Researcher: The target is a (2Fe-2S) ferredoxin domain-containing protein from a Leptospiraceae bacterium: MENYYESHIFVCENQREPGKRISCGNQNSLEIRNYLKSEVKGRGLSKKIRINSSGCLDRCEEGPVLVAYPKGDWFCIHNLEEAERFLENYVYSENKESISNLELKKTRE

The starting binder is a nanobody, numbered sequentially: QVQLVESGGGSVQAGGSLRLSCAASGSTIYTYAMAWFRQAPGKGREGVAVIILRPRYGDAVKGRFTISQDNAKNTLYLQMNSLKPEDTAMYYCAAVGIGRYGSTSLKPEEFDYWGQGTQVTVSS

A model of the two together, with the target as the first chain:
Amino acid sequence: MENYYESHIFVCENQREPGKRISCGNQNSLEIRNYLKSEVKGRGLSKKIRINSSGCLDRCEEGPVLVAYPKGDWFCIHNLEEAERFLENYVYSENKESISNLELKKTRE
Amino acid sequence: QVQLVESGGGSVQAGGSLRLSCAASGSTIYTYAMAWFRQAPGKGREGVAVIILRPRYGDAVKGRFTISQDNAKNTLYLQMNSLKPEDTAMYYCAAVGIGRYGSTSLKPEEFDYWGQGTQVTVSS
């Protein structure tokens, strides 16, 4: 294995005061991160798959975001059903096309 | 490295039910995509069901078969209801590690570990 983790996922948990710019923490990202981490840990996969919280990833207006390395793919995950689909089809298997509706652009335009 | 042993096969009349078990040892099944395949005489292996988080089924068995697993017993199950003569086959338990090499496909070439099989015979 050439990387420390096979998948390293950063979940934006940045939270701003009410009435300020929208943030991922104000959009329930903590619940999503906790689910992802608990599922990976419960399967004994924590040495291969790492779920970290992050501060602002500069994309909070696109919804609750995460980015996955080493590929650099970005996703918007609004609820636990979408988090489960992300784990199933991106992290646990090679089926990204099945969740393309959750994927965000990798580049600025 | 996981070892897989199937059981629960046998003969049953059409319309009946049967429950297959796959006992795993050497590793916990929760680190694998787990699957059932079947092979009728003179045919290739056909995907029946696969599970990581949610089950997926081959078209021939949807609505009749249920894949499940019990982590405490380290065992995979296949509940087979409304059995038909066409379900007659040798049934195999299979596994592949989840992650970069994980699979939710029903393609036998994507699975690394296999049991010896258990025979299911459905009579008219």

Modeller: All structures and binding effects here are predictions, with no binder made or measured.

Researcher: What does Leu53→Val + Gly99→Ala do to the binder?

Modeller: Predicted affinity is much lower, and no reliable pose emerges. Leu53 in CDR2 lies against target Glu39, Leu87, Glu88 and Tyr92, while Gly99 in CDR3 forms a backbone-to-backbone hydrogen bond with Tyr92. Valine's shorter reach or alanine's added methyl could be responsible.

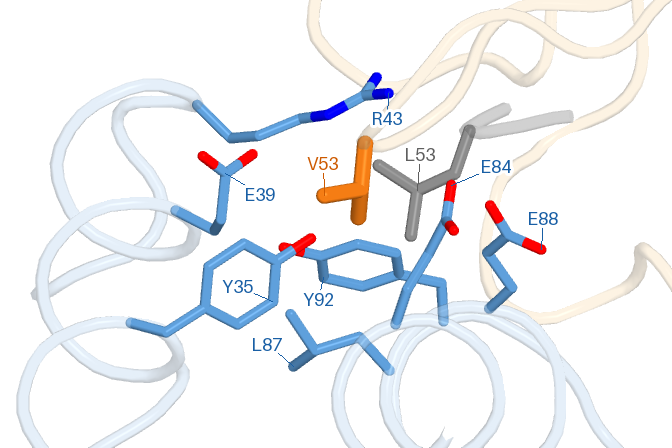
Leu53→Val near target Glu39, Leu87, Glu88 and Tyr92, with the old side chain gray, the new orange and target residues blue. In every panel, a dashed line is a polar contact in that particular model; the text counts only contacts that most of the models share.

Researcher: And Arg100→Thr + Thr104→Ile, both in CDR3?

Modeller: The pair is expected to hurt, and the binder's placement becomes uncertain. Arg100 has no consistent partner, and Thr104 only grazes target Glu88, Ser93 and Asn95. Isoleucine may suit that polar patch poorly, but the edits cannot be separated.

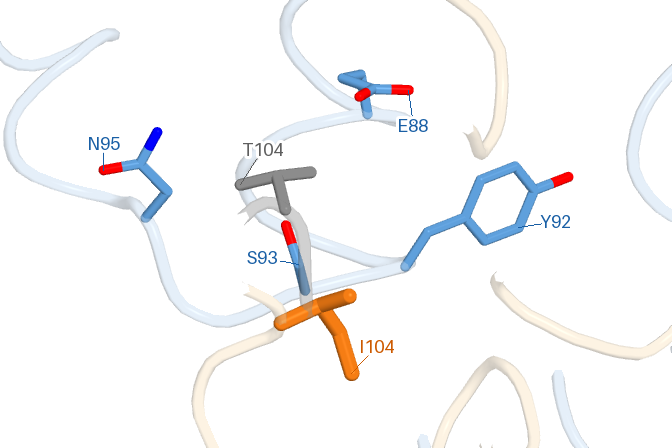
Thr104→Ile near target Glu88, Ser93 and Asn95.

Researcher: What about Leu53→Phe + Ile98→Met?

Modeller: Predicted affinity falls sharply, with no dependable pose. Ile98 in CDR3 rests on target Leu45 and Tyr92, so both edits disturb packing around that tyrosine. Either the bulky ring or the flexible methionine might fit badly.

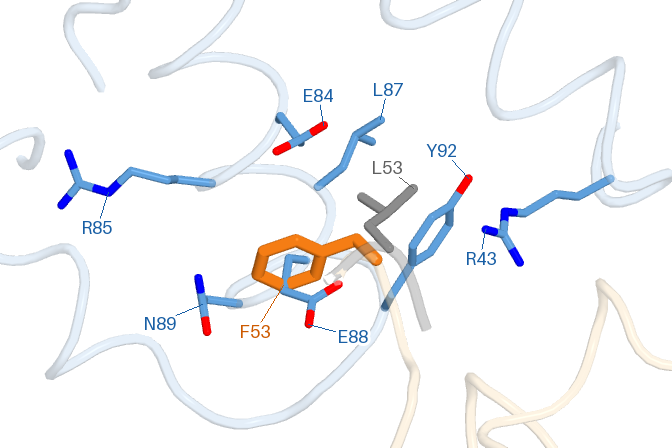
Leu53→Phe overlaid on the earlier pose, near target Leu87, Glu88 and Tyr92.

Researcher: How does Leu53→Lys fare alone?

Modeller: It is expected to hurt badly, leaving the pose unresolved. Although target Glu39 and Glu88 could attract lysine, the site probably needs leucine's nonpolar packing more than a charge.

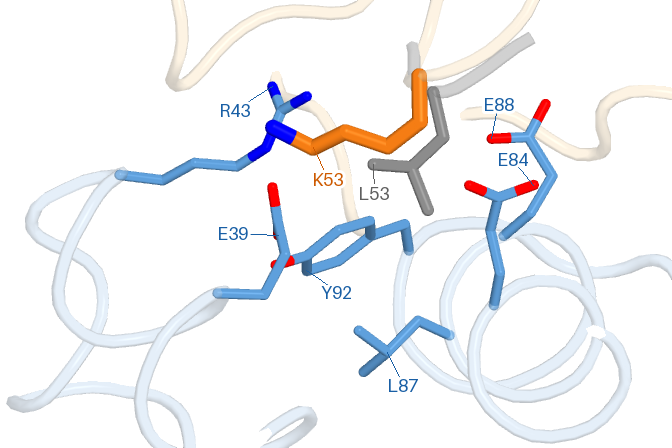
Leu53→Lys overlaid on the earlier pose, near target Glu39, Glu88 and Tyr92.

Researcher: What happens with Tyr30→Ser + Arg100→Lys?

Modeller: Predicted affinity is higher, and this candidate becomes the working design. In CDR1, Ser30 keeps tyrosine's packing and backbone hydrogen bond with target Arg43, and adds a hydrogen bond to that arginine's backbone. Lys100 brushes target Glu6 and Glu94, which complement its charge. Either edit could contribute.

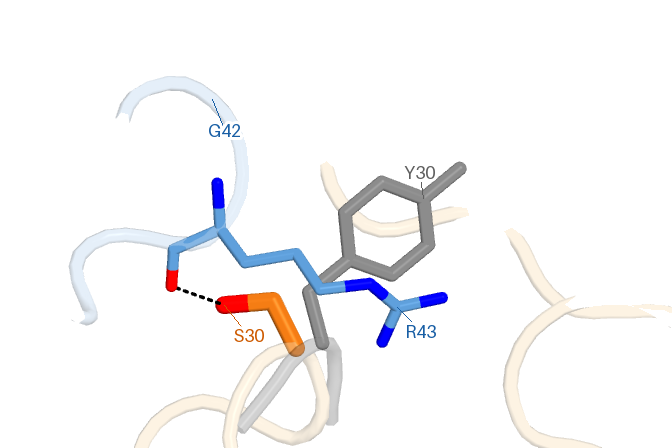
Tyr30→Ser beside target Gly42 and Arg43.

Researcher: And Ile52→Leu in CDR2?

Modeller: That is expected to hurt. Leucine retains isoleucine's backbone hydrogen bond to target Arg43 and its packing on Tyr92, and even reaches Glu88. The contacts do not explain the loss.

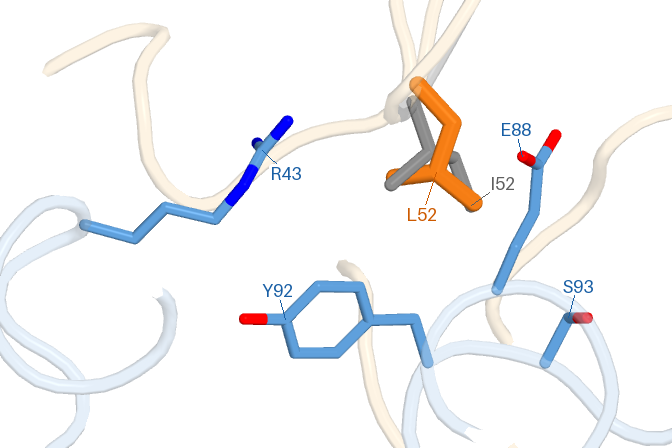
Ile52→Leu near target Arg43, Glu88 and Tyr92.

Researcher: What does Leu53→Arg give?

Modeller: A much lower predicted affinity, without a trustworthy pose. Leucine sits against target Glu39, Glu88 and Tyr92, with its backbone hydrogen-bonded to Glu88. As with lysine, a long cationic chain seems unable to replace that compact fit.

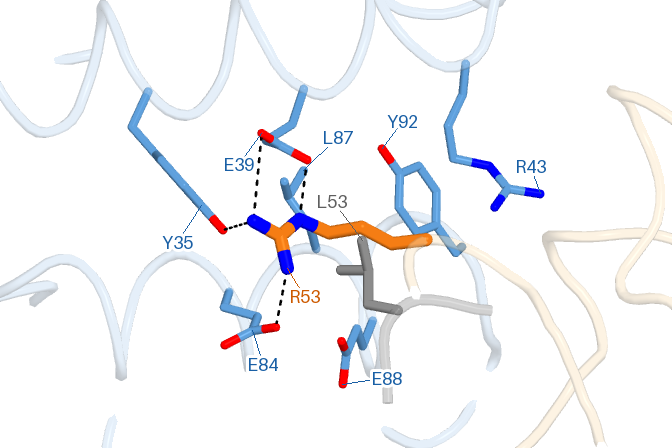
Leu53→Arg near target Glu39, Glu88 and Tyr92.

Researcher: How about Ile52→Tyr?

Modeller: It is expected to hurt severely, and the binder finds no clear placement. Ile52 touches both target Arg43 and Tyr92. Since even leucine fares worse, the position may be selective for isoleucine's shape, which a large ring cannot mimic.

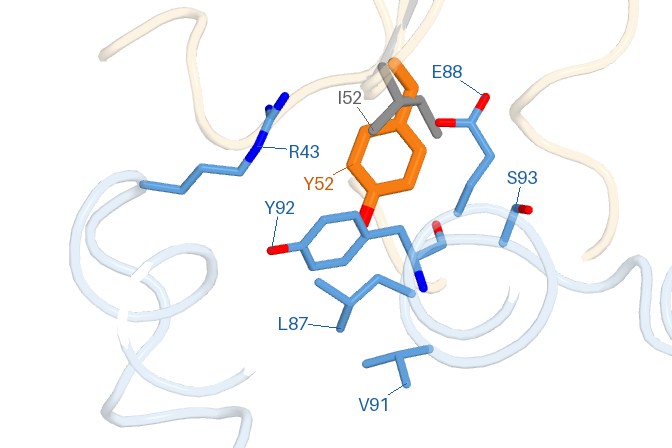
Ile52→Tyr overlaid on the earlier pose, near target Arg43 and Tyr92.

Researcher: And Gly102→Arg in CDR3?

Modeller: Predicted affinity drops steeply, with no reliable pose. Gly102 only skims target Tyr92, Ser93 and Glu94. Arginine could in principle pair with the glutamate, but the loop may depend on glycine's small size or backbone freedom.

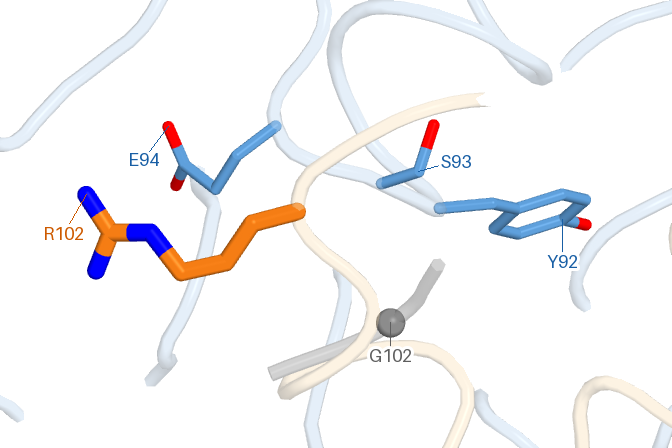
Gly102→Arg overlaid on the earlier pose, near target Tyr92, Ser93 and Glu94.

Researcher: What comes of Ser30→Pro + Gly99→Ile?

Modeller: Together they are expected to hurt. Proline, which has no hydroxyl or backbone NH, trades the bonds to target Arg43 for packing on Lys48. Ile99 loses the backbone bond to target Tyr92 and merely grazes Ser93 and Glu94. Binder Ile52 gains target Glu88, but binder Thr31 leaves Leu45. The lost hydrogen bonds plausibly matter, though neither edit is isolated.

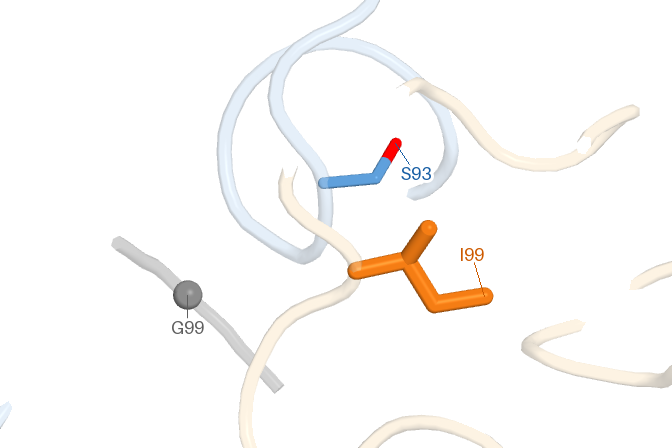
Gly99→Ile near target Ser93, with the old binder overlaid on the new pose.

Researcher: What about Ile98→Leu?

Modeller: This is expected to help, and Leu98 joins the working design. Both residues contact target Arg43, Leu45 and Tyr92, so no new partner explains the gain. Moving the branch outward may fit this largely nonpolar patch better.

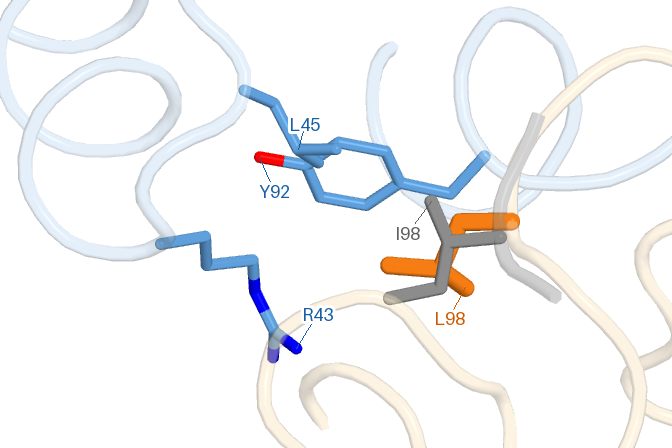
Ile98→Leu against target Arg43, Leu45 and Tyr92.

Researcher: And Leu98→Gln?

Modeller: Predicted affinity is far lower, and the pose becomes uncertain. Glutamine puts a polar amide where leucine meets target Leu45 and Tyr92, probably sacrificing hydrophobic packing.

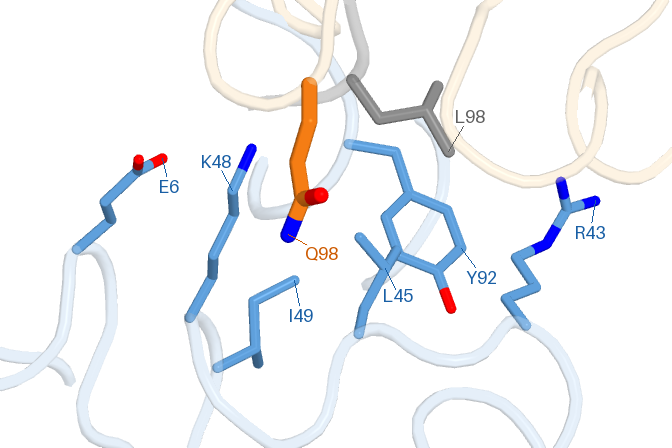
Leu98→Gln overlaid on the earlier pose, near target Arg43, Leu45 and Tyr92.

Researcher: What does Ser103→Thr do in CDR3?

Modeller: It raises predicted affinity and is carried forward. Like serine, threonine only brushes target Tyr92 and Ser93, but binder Arg54 in CDR2 gains a salt bridge to target Glu81. The extra methyl may act indirectly, by adjusting the loop and how the binder sits.

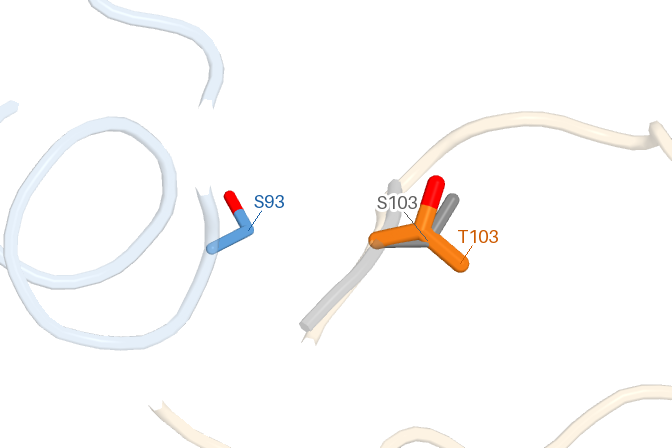
Ser103→Thr beside target Ser93.

Researcher: How does Thr31→Asn fare in CDR1?

Modeller: It is expected to hurt greatly, with no dependable pose. Thr31 leans on target Leu45, and asparagine lacks the methyl group that likely suits that nonpolar neighbor.

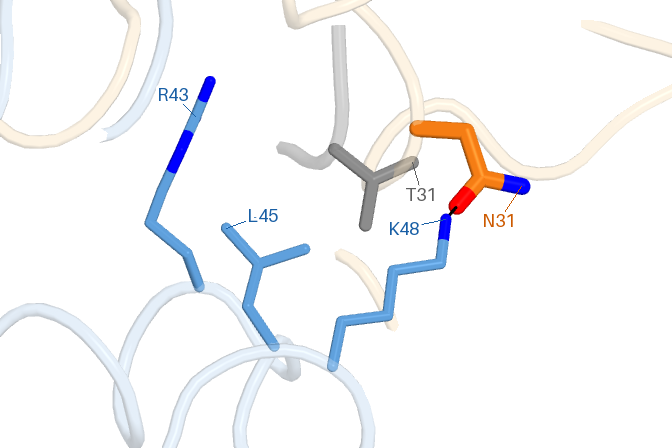
Thr31→Asn near target Arg43, Leu45 and Lys48.

Researcher: What if Leu98→Ile restores the original residue?

Modeller: Predicted affinity is lower. Isoleucine still touches target Arg43, Leu45 and Tyr92, but binder Ile52 loses its packing on Glu88, and binder Arg54 its salt bridge to Glu81. The shape at 98 seems to influence how CDR2 sits.

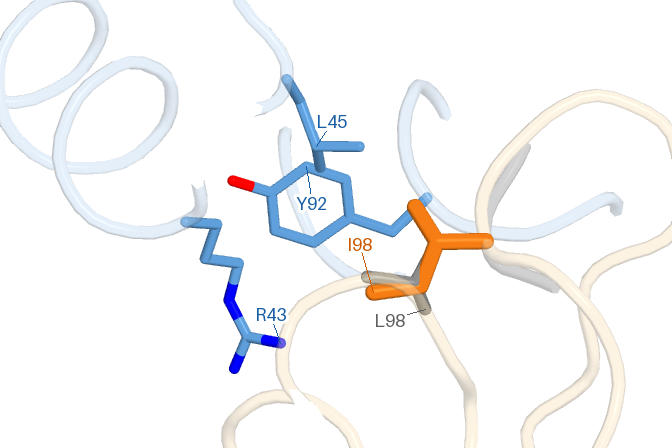
Leu98→Ile against target Arg43, Leu45 and Tyr92.

Researcher: And Gly102→Lys?

Modeller: That is expected to hurt. Lysine only grazes target Glu94 and Asn95. Binder Tyr101 gains packing on target Ser93 and a backbone bond with Glu94, but the binder's Arg54, Leu98 and Thr104 lose target Glu81, Leu45 and Glu88, respectively. As with arginine, a long side chain here may unsettle the loop.

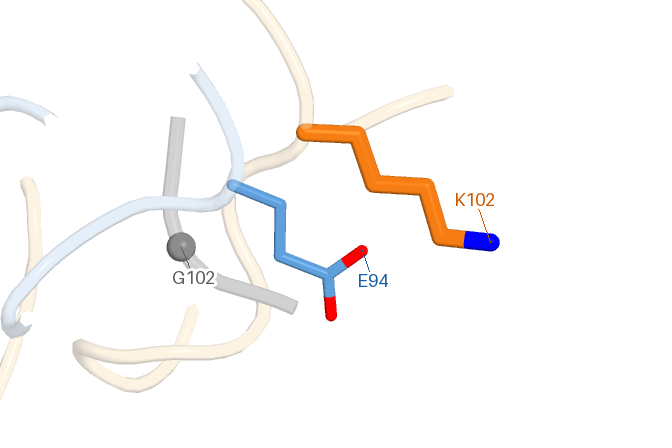
Gly102→Lys near target Glu94, with the old binder overlaid on the new pose.

Researcher: What about Thr104→Gly?

Modeller: Predicted affinity goes down. Threonine rests on target Glu88, whereas glycine just skims Ser93. Binder Leu53 picks up target Leu87, but binder Leu98 loses Leu45. Removing the side chain may loosen CDR3.

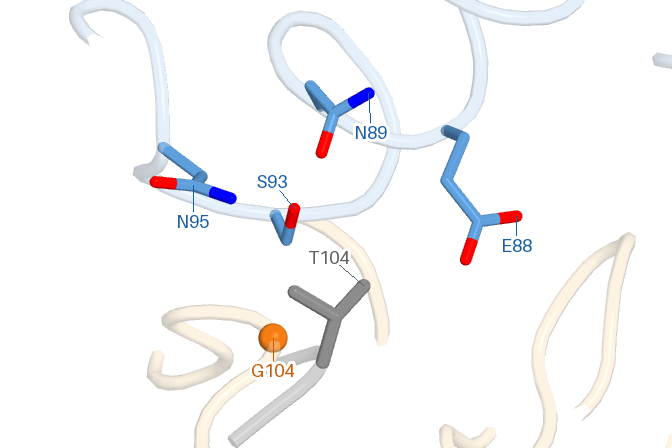
Thr104→Gly near target Glu88 and Ser93.

Researcher: Which design comes out best overall?

Modeller: The one carrying Tyr30→Ser + Ile98→Leu + Arg100→Lys + Ser103→Thr. Its predicted affinity is much higher than the starting binder's, though the modelled interface is only moderately certain.

Its sequence is: QVQLVESGGGSVQAGGSLRLSCAASGSTISTYAMAWFRQAPGKGREGVAVIILRPRYGDAVKGRFTISQDNAKNTLYLQMNSLKPEDTAMYYCAAVGLGKYGTTSLKPEEFDYWGQGTQVTVSS

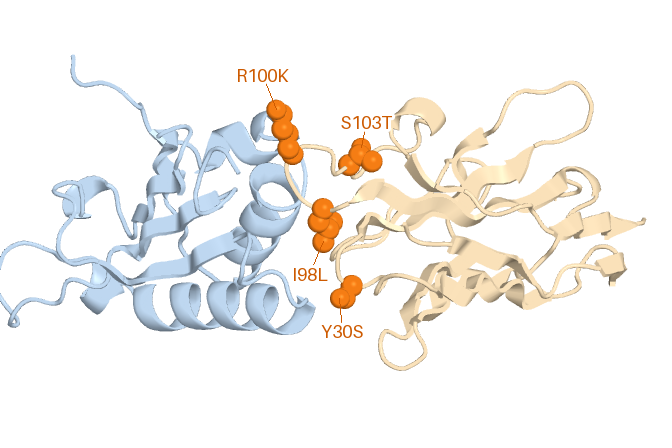
The final complex, with the target pale blue, the binder pale orange and side chains that differ from the start as orange spheres.

Researcher: So what does this target want from a binder?

Modeller: The predictions favor closely fitting aliphatic side chains around target Tyr92: isoleucine at binder position 52 and leucine at 53 and 98. Binder Thr31 joins Leu98 against target Leu45. Hydrogen bonds tie binder Ser30 and the Ile52 backbone to target Arg43, and the Gly99 backbone to Tyr92, although the edits at 30 and 99 are never seen alone.

Positive charge appears at binder Arg54, which pairs with target Glu81 and Glu84, and at Arg56, which pairs with Glu88. In CDR3, the predictions favor glycine at 102 and threonine at 103 and 104. They argue against lysine or arginine at 53 or 102 despite the nearby glutamates, against polar amides at 31 or 98, and against a bulky ring at 52.